User: Here is the target, a bacterial carrier domain-containing protein: MEEQIKGVVLTVIKKIAPEANLDHLKPNKSFRDQFDFDSIDFLNFALALQEKFAVKIPENDYPKLATLDGCIEYLKSKISAEVSARLLR

And here is the starting nanobody: EVQLLESGGGEVQPGGSLRLSCAASGFTFSDSVMSWYRQAPGKQREWVSTIFSAWLIDYAESVKGRFTISRDNAKNTLYLQMSSLRAEDTAVYYCAKTTREVRAYRASQVDYWGQGTLVTVKP

Predicted structure:
């Protein structure tokens, strides 16, 4: 699961910022500190993740998506919560 | 119909402060990326700041630490608080609704412009 989430996240970043060099991406450091990724890019990134994973990502959660590790942890948690909600109702 | 109406411009001494407002109508303001641009006499219009939310804000290097962009989605209003004003800040300031296009190519696109409000910082 984590490797699949990582693959999707990196693919979305490359689509938005094709010049970004992701070969030595530090997973615990902010994307915006590692390559050129402005506020419009980040907004489009968050919206793309929401669509790709079919989850809702409220604006208050956007800071949790600032790093690769944060994205993996957040999306794992969000996917698990969605599955649990469907099983209960 | 989209409307963007700026106000709050005027004359100010160097080091002074002004607060610009932009009243927006005709679109869903809370879903929009909003920006300020400015145009000094004889110069091209230049980007000043962009906001989507309190966590998603960018500033031009020349205004960082002196200008603060904000928005009030309940009032459909965009703000620019300007402090430590300098002569080079003299310009017509424009409110803009910008697109969310992926930067291909690295160009921000403005969907709609306001009419502008003049800020003059006396020499």
């Amino acid at each position: 699961m984590e490797e699949q989430i990582k693959g999707v996240v990196l693919t979305v970043i490359k689509k938005i910022a094709p010049e970004a060099n992701l070969d030595h991406l530090k997973p615990n450091k902010s994307f915006r500190d590692q390559f050129d990724f402005d506020s419009i890019d980040f907004l489009n990134f968050a919206l793309a993740l929401q669509e790709k994973f079919a989850v809702k990502i409220p604006e208050n959660d956007y800071p949790k998506l600032a790093t690769l590790d944060g994205c993996i942890e957040y999306l794992k948690s969000k996917i698990s919560a969605e599955v649990s909600a469907r099983l209960l109702r | 119909e989209v409307q963007l109406l700026e106000s709050g411009g005027g004359e100010v001494q160097p080091g002074g402060s002004l607060r610009l407002s932009c009243a927006a109508s005709g679109f869903t303001f809370s879903d929009s990326v909003m920006s300020w641009y400015r145009q000094a006499p004889g110069k091209q219009r230049e980007w000043v700041s962009t906001i989507f939310s309190a966590w998603l804000i960018d500033y031009a290097e020349s205004v960082k630490g002196r200008f603060t962009i904000s928005r009030d989605n309940a009032k459909n209003t965009l703000y620019l608080q300007m402090s430590s004003l300098r002569a080079e800040d003299t310009a017509v300031y424009y409110c803009a609704k910008t697109t969310r296009e992926v930067r291909a190519y690295r160009a921000s696109q403005v969907d709609y412009w306001g009419q502008g409000t003049l800020v003059t910082v006396k020499p």

Where do they meet?

Model: All structures and outcomes here are computed predictions, untested by experiment. Numbering is sequential along each chain, not by an antibody scheme.

In the binder's CDR2, F52, W55 and L56 cover a largely hydrophobic target patch around F42, L43, Y62 and P63, while binder D58 pairs with target R32. Binder V33 and T50 rest on target I40. In CDR3, R100 lies along target L43 and L47, R103 meets the target's acidic E19, D36 and D41, and R106 also pairs with D36. This design is the first baseline.

User: What does D58H+R100T do?

Model: Predicted binding is far weaker. In the baseline, D58 forms a salt bridge with target R32 and hydrogen-bonds to target S39, while R100 reaches across the target's leucines. Histidine lacks the negative charge and threonine the reach, so either could matter, but the variant has no reliable pose to inspect.

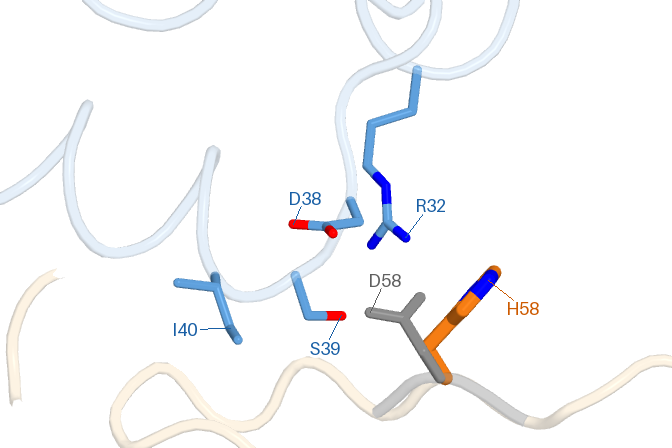
D58H overlaid on the baseline pose near target R32, D38 and S39, with the old side chain gray, the new one orange and target residues blue. The close-ups each come from a single predicted structure, whose polar contacts are dashed; the text goes by what most predictions agree on, which may be fewer bonds.

User: How about W55I+R103H?

Model: The calculation disfavors it. W55 spreads over target F42, Y62, P63 and A66, and R103 pairs with the acidic cluster. The new contacts are uncertain, but isoleucine offers less surface and histidine is mostly uncharged.

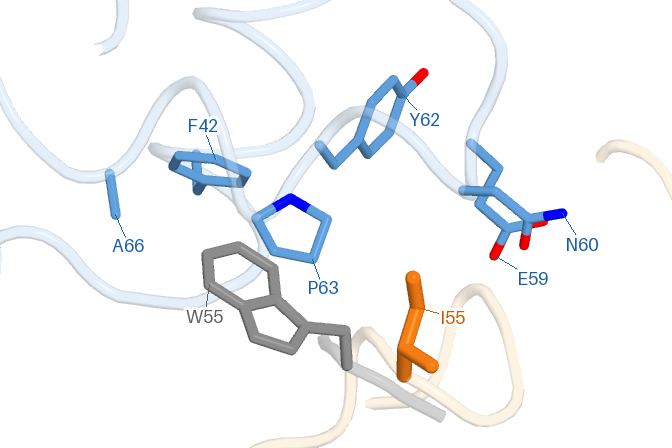
W55I beside target F42, Y62, P63 and A66.

User: And S53D+I57L?

Model: Predicted binding is weaker. Binder S53 only grazes target E59, as I57 does target S39. An aspartate might repel E59, but such faint contacts explain little, and the variant cannot be placed with confidence.

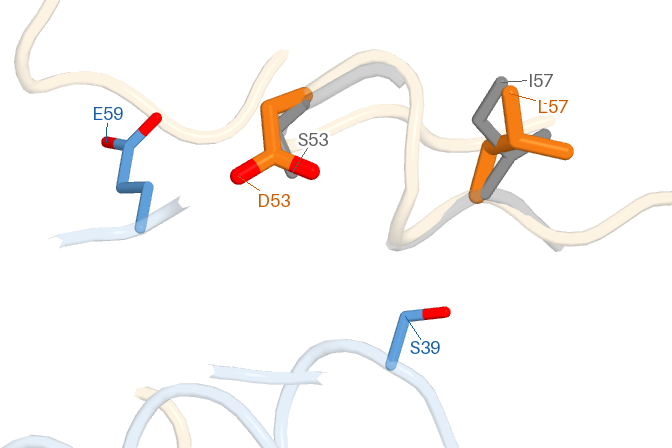
S53D+I57L overlaid on the baseline pose near target S39 and E59.

User: What happens with L56Y+D58N?

Model: It is strongly disfavored by the calculation. L56 fits among target S39, F42, L43 and Y62, where tyrosine may be too bulky. Asparagine keeps the shape of D58 but loses the charge that attracts target R32. Without a dependable pose, both explanations are inferences.

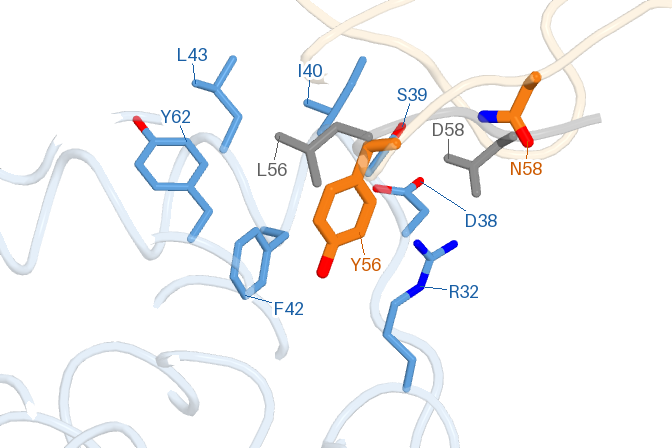
L56Y+D58N among target R32, S39, F42, L43 and Y62.

User: What about R100L+R103K?

Model: Predicted binding is about the same, so the baseline stays. L100 still touches target L43 but gives up L47 and the backbone hydrogen bond to N44. K103 makes no lasting contact in place of arginine's salt bridges. Apparently this pair of arginines is not essential.

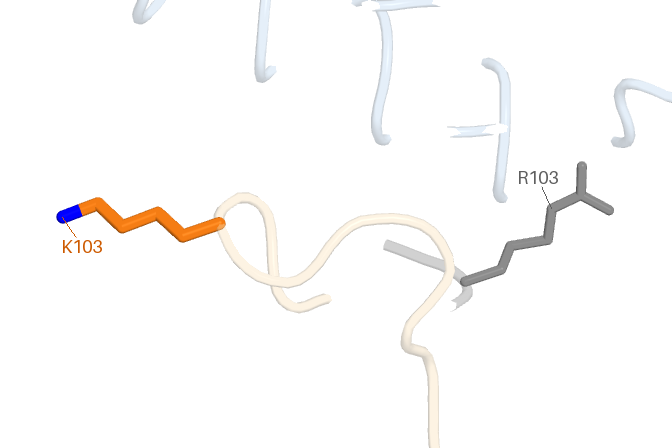
R103K, with the old binder overlaid on the new pose and no target residue close enough to draw.

User: How does F52T+R103G fare?

Model: Binding is predicted to be much weaker. The ring of F52 lies against target L43 and E59. Threonine would cover less of that surface, and glycine removes the charge facing the acidic cluster. No trustworthy pose emerges to show which loss matters more.

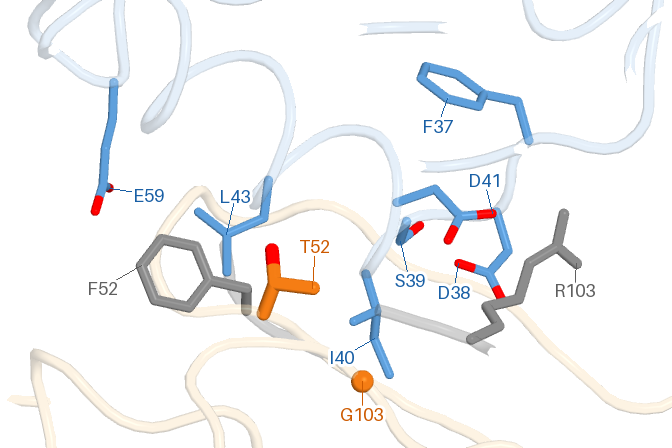
F52T+R103G overlaid on the baseline pose near target D38, D41, L43 and E59.

User: And S53G+I57M?

Model: This design is disfavored by the calculation. The original residues only brush target E59 and S39, and the new pose is uncertain, so contacts do not explain it. These positions may help shape CDR2 for their neighbors.

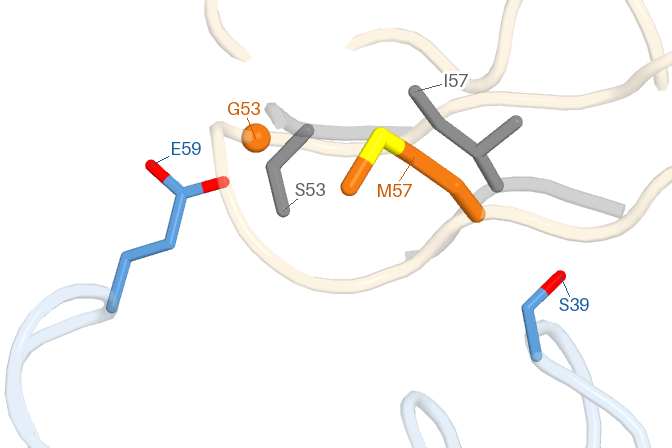
S53G+I57M near target S39 and E59.

User: What comes of F52G+L56Q?

Model: Predicted binding is far weaker. F52 and L56 both lean on target L43. Removing the ring and making the leucine polar probably strips the patch of hydrophobic cover, though the variant has no well-defined placement.

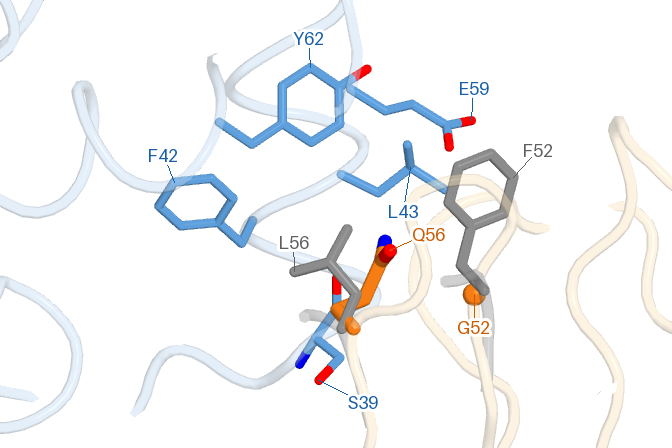
F52G+L56Q overlaid on the baseline pose near target F42, L43, E59 and Y62.

User: What about D58T+E101H?

Model: The calculation disfavors this pair. Binder E101 hardly touches target N44, whereas D58 is anchored to target R32 and S39. Threonine can hydrogen-bond but cannot form the salt bridge, a plausible cost, although the edits are not separated and the new contacts are unresolved.

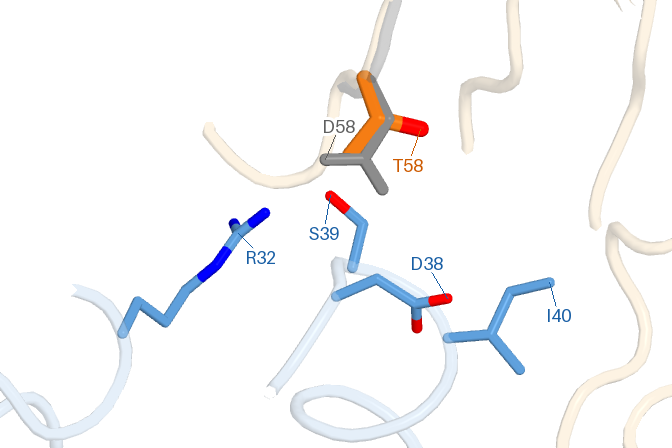
D58T overlaid on the baseline pose near target R32, D38 and S39.

User: How does R103K+Y105S fare?

Model: Predicted binding is stronger, and this becomes the baseline. The contacts do not say why: K103 holds none of arginine's salt bridges steadily here, and neither tyrosine nor serine at binder position 105 has a lasting target contact. R103K brings no net gain alongside R100L, so either Y105S helps or R100L masks a benefit.

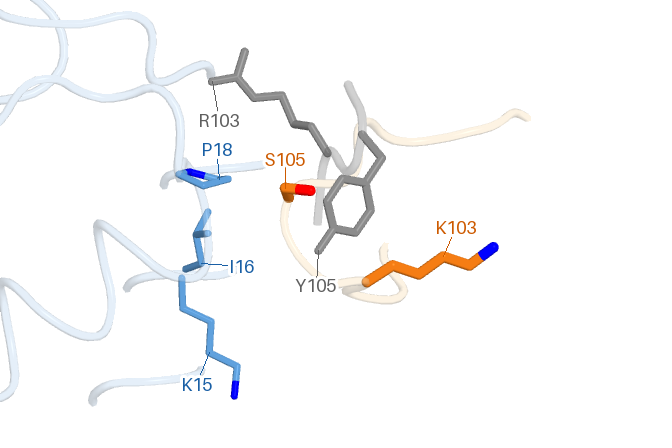
R103K+Y105S near target K15, I16 and P18, with the old binder overlaid on the new pose.

User: What does D31S+E101L do on that baseline?

Model: Predicted binding is essentially unchanged, and the pair is not kept. Binder position 31 has no stable contact either way. Unlike the glutamate, L101 rests against target N44 and makes a backbone hydrogen bond to it. Meanwhile, this baseline's backbone hydrogen bond from binder I57 to target S39 disappears, perhaps offsetting the gain.

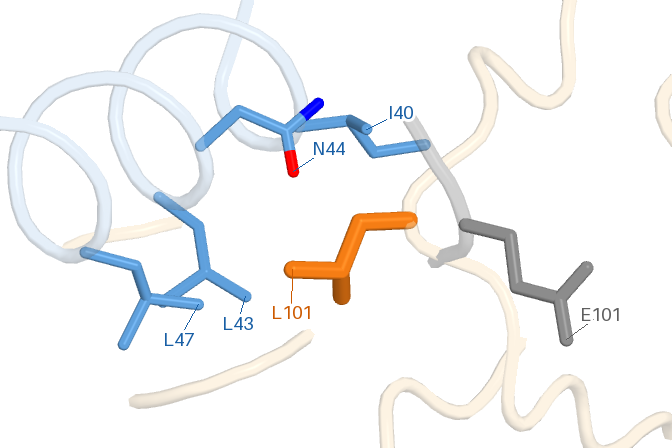
E101L near target I40, L43, N44 and L47.

User: And T99S+Q109G?

Model: The calculation favors it, so both edits join the baseline. Neither original residue holds the target, and afterward S99 only grazes target I40. Elsewhere, binder R100 gains contact with target L47, K103 settles against target D38, and the A104 backbone hydrogen-bonds to that same aspartate. Binder T50 loses target I40, and I57 loses its bond to target S39. The smaller residues may let CDR3 sit differently.

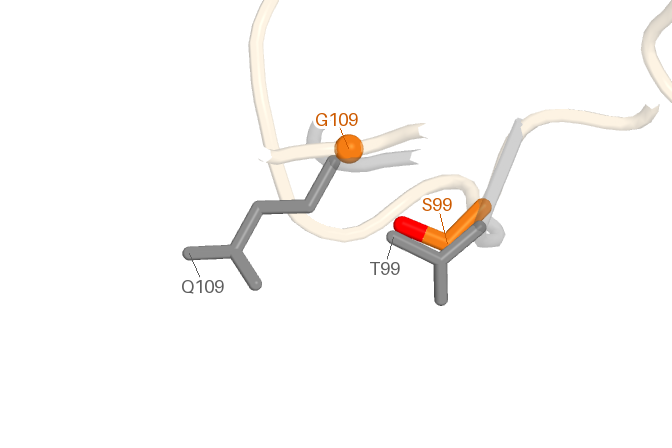
T99S+Q109G, with no target residue close enough to draw.

User: What happens with F52A+R100M?

Model: Predicted binding is weaker. A52 touches target S39 and L43 but no longer reaches E59. M100 keeps target L43 and the backbone bond to N44, while losing L47 and the other hydrogen bond to N44. Either loss could account for the drop.

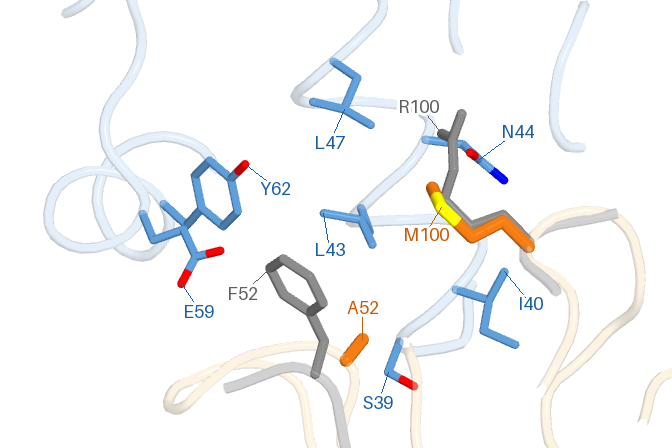
F52A+R100M among target S39, L43, N44, L47 and E59.

User: How about W55S+R100L?

Model: The calculation strongly disfavors it. Serine can hardly replace tryptophan across target F42, Y62, P63 and A66, and leucine lacks arginine's hydrogen-bonding side chain for target N44. No reliable pose results. Since R100L is tolerated alongside R103K earlier, W55S is the likelier cause, though it is not isolated.

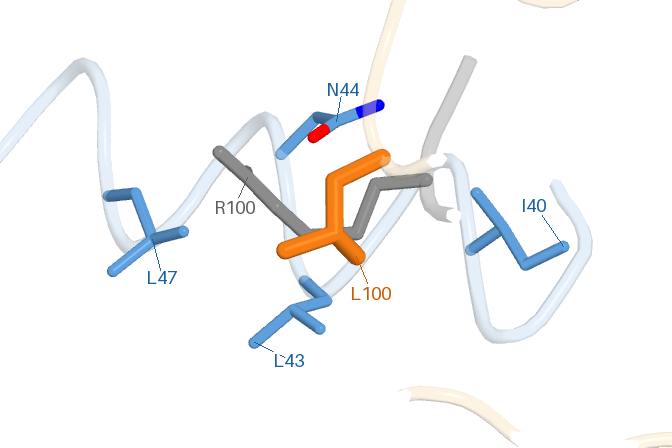
R100L near target L43, N44 and L47.

User: What does D31S+T98N do?

Model: Binding is predicted to be stronger, making this the new baseline. N98 sits against target I40, where T98 has no steady contact, while S31 remains unengaged. Binder I57 regains its backbone bond to target S39, and L56 loses contact with target L43. The added cover on I40 may help, but the gain belongs to the pair.

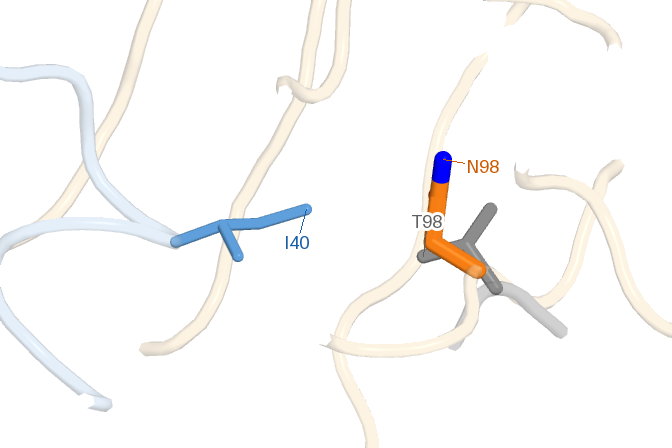
T98N beside target I40.

User: And L56N+R100H?

Model: Predicted binding is much weaker. In the baseline, L56 lies against target S39 and F42, and R100 touches target L43 and hydrogen-bonds to N44. Asparagine is probably too polar for its spot and histidine may be too short, but the new arrangement is uncertain.

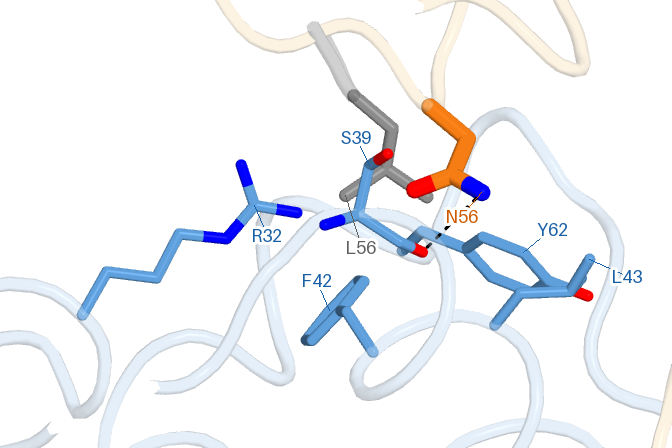
L56N among target S39, F42, L43 and Y62.

User: What about W55S+A104G?

Model: It is heavily disfavored by the calculation. S55 retains none of tryptophan's contacts with target F42, Y62, P63 and A66, and G104 loses the backbone bond to target D38. Glycine could still make that bond in principle, so its loss suggests a looser loop or a shifted binder.

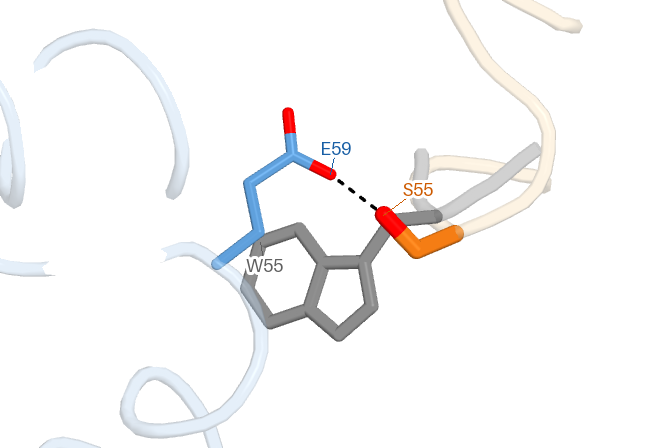
W55S near target E59, with the old binder overlaid on the new pose.

User: Which design is best overall?

Model: The one carrying D31S+T98N+T99S+R103K+Y105S+Q109G: EVQLLESGGGEVQPGGSLRLSCAASGFTFSSSVMSWYRQAPGKQREWVSTIFSAWLIDYAESVKGRFTISRDNAKNTLYLQMSSLRAEDTAVYYCAKNSREVKASRASGVDYWGQGTLVTVKP

Its predicted binding is far stronger than that of the starting design, with moderate confidence in the interface. In this model, K103 does form salt bridges with target E19, D36 and D41.

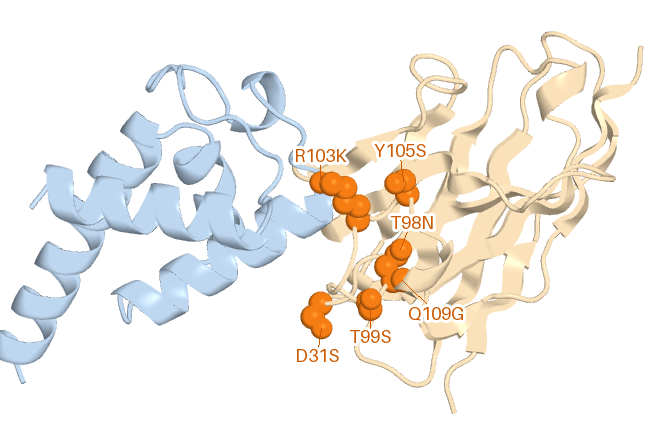
The whole final complex, with the target pale blue, the binder pale orange and side chains that differ from the start as orange spheres.

User: So what does this target want from a binder?

Model: The predictions favor a CDR2 with large hydrophobic side chains and a well-placed acid: F52 on target L43 and E59, W55 across target F42, Y62, P63 and A66, L56 against target S39 and F42, and D58 bonded to target R32 and S39. Every design altering one of these is disfavored, although always alongside a second edit.

Around that core, they favor binder V33 and N98 covering target I40, a long side chain such as R100 along target L43 and N44, a positive residue such as K103 facing the acidic cluster, and the A104 backbone bonded to target D38. CDR3 appears more adaptable, with smaller residues at 99, 105 and 109 present in favored designs.

The predictions argue against shrinking the binder's aromatics at 52 and 55, putting polar or bulkier residues at 56, removing the negative charge at 58, or changing S53 and I57 together, however light their contacts look.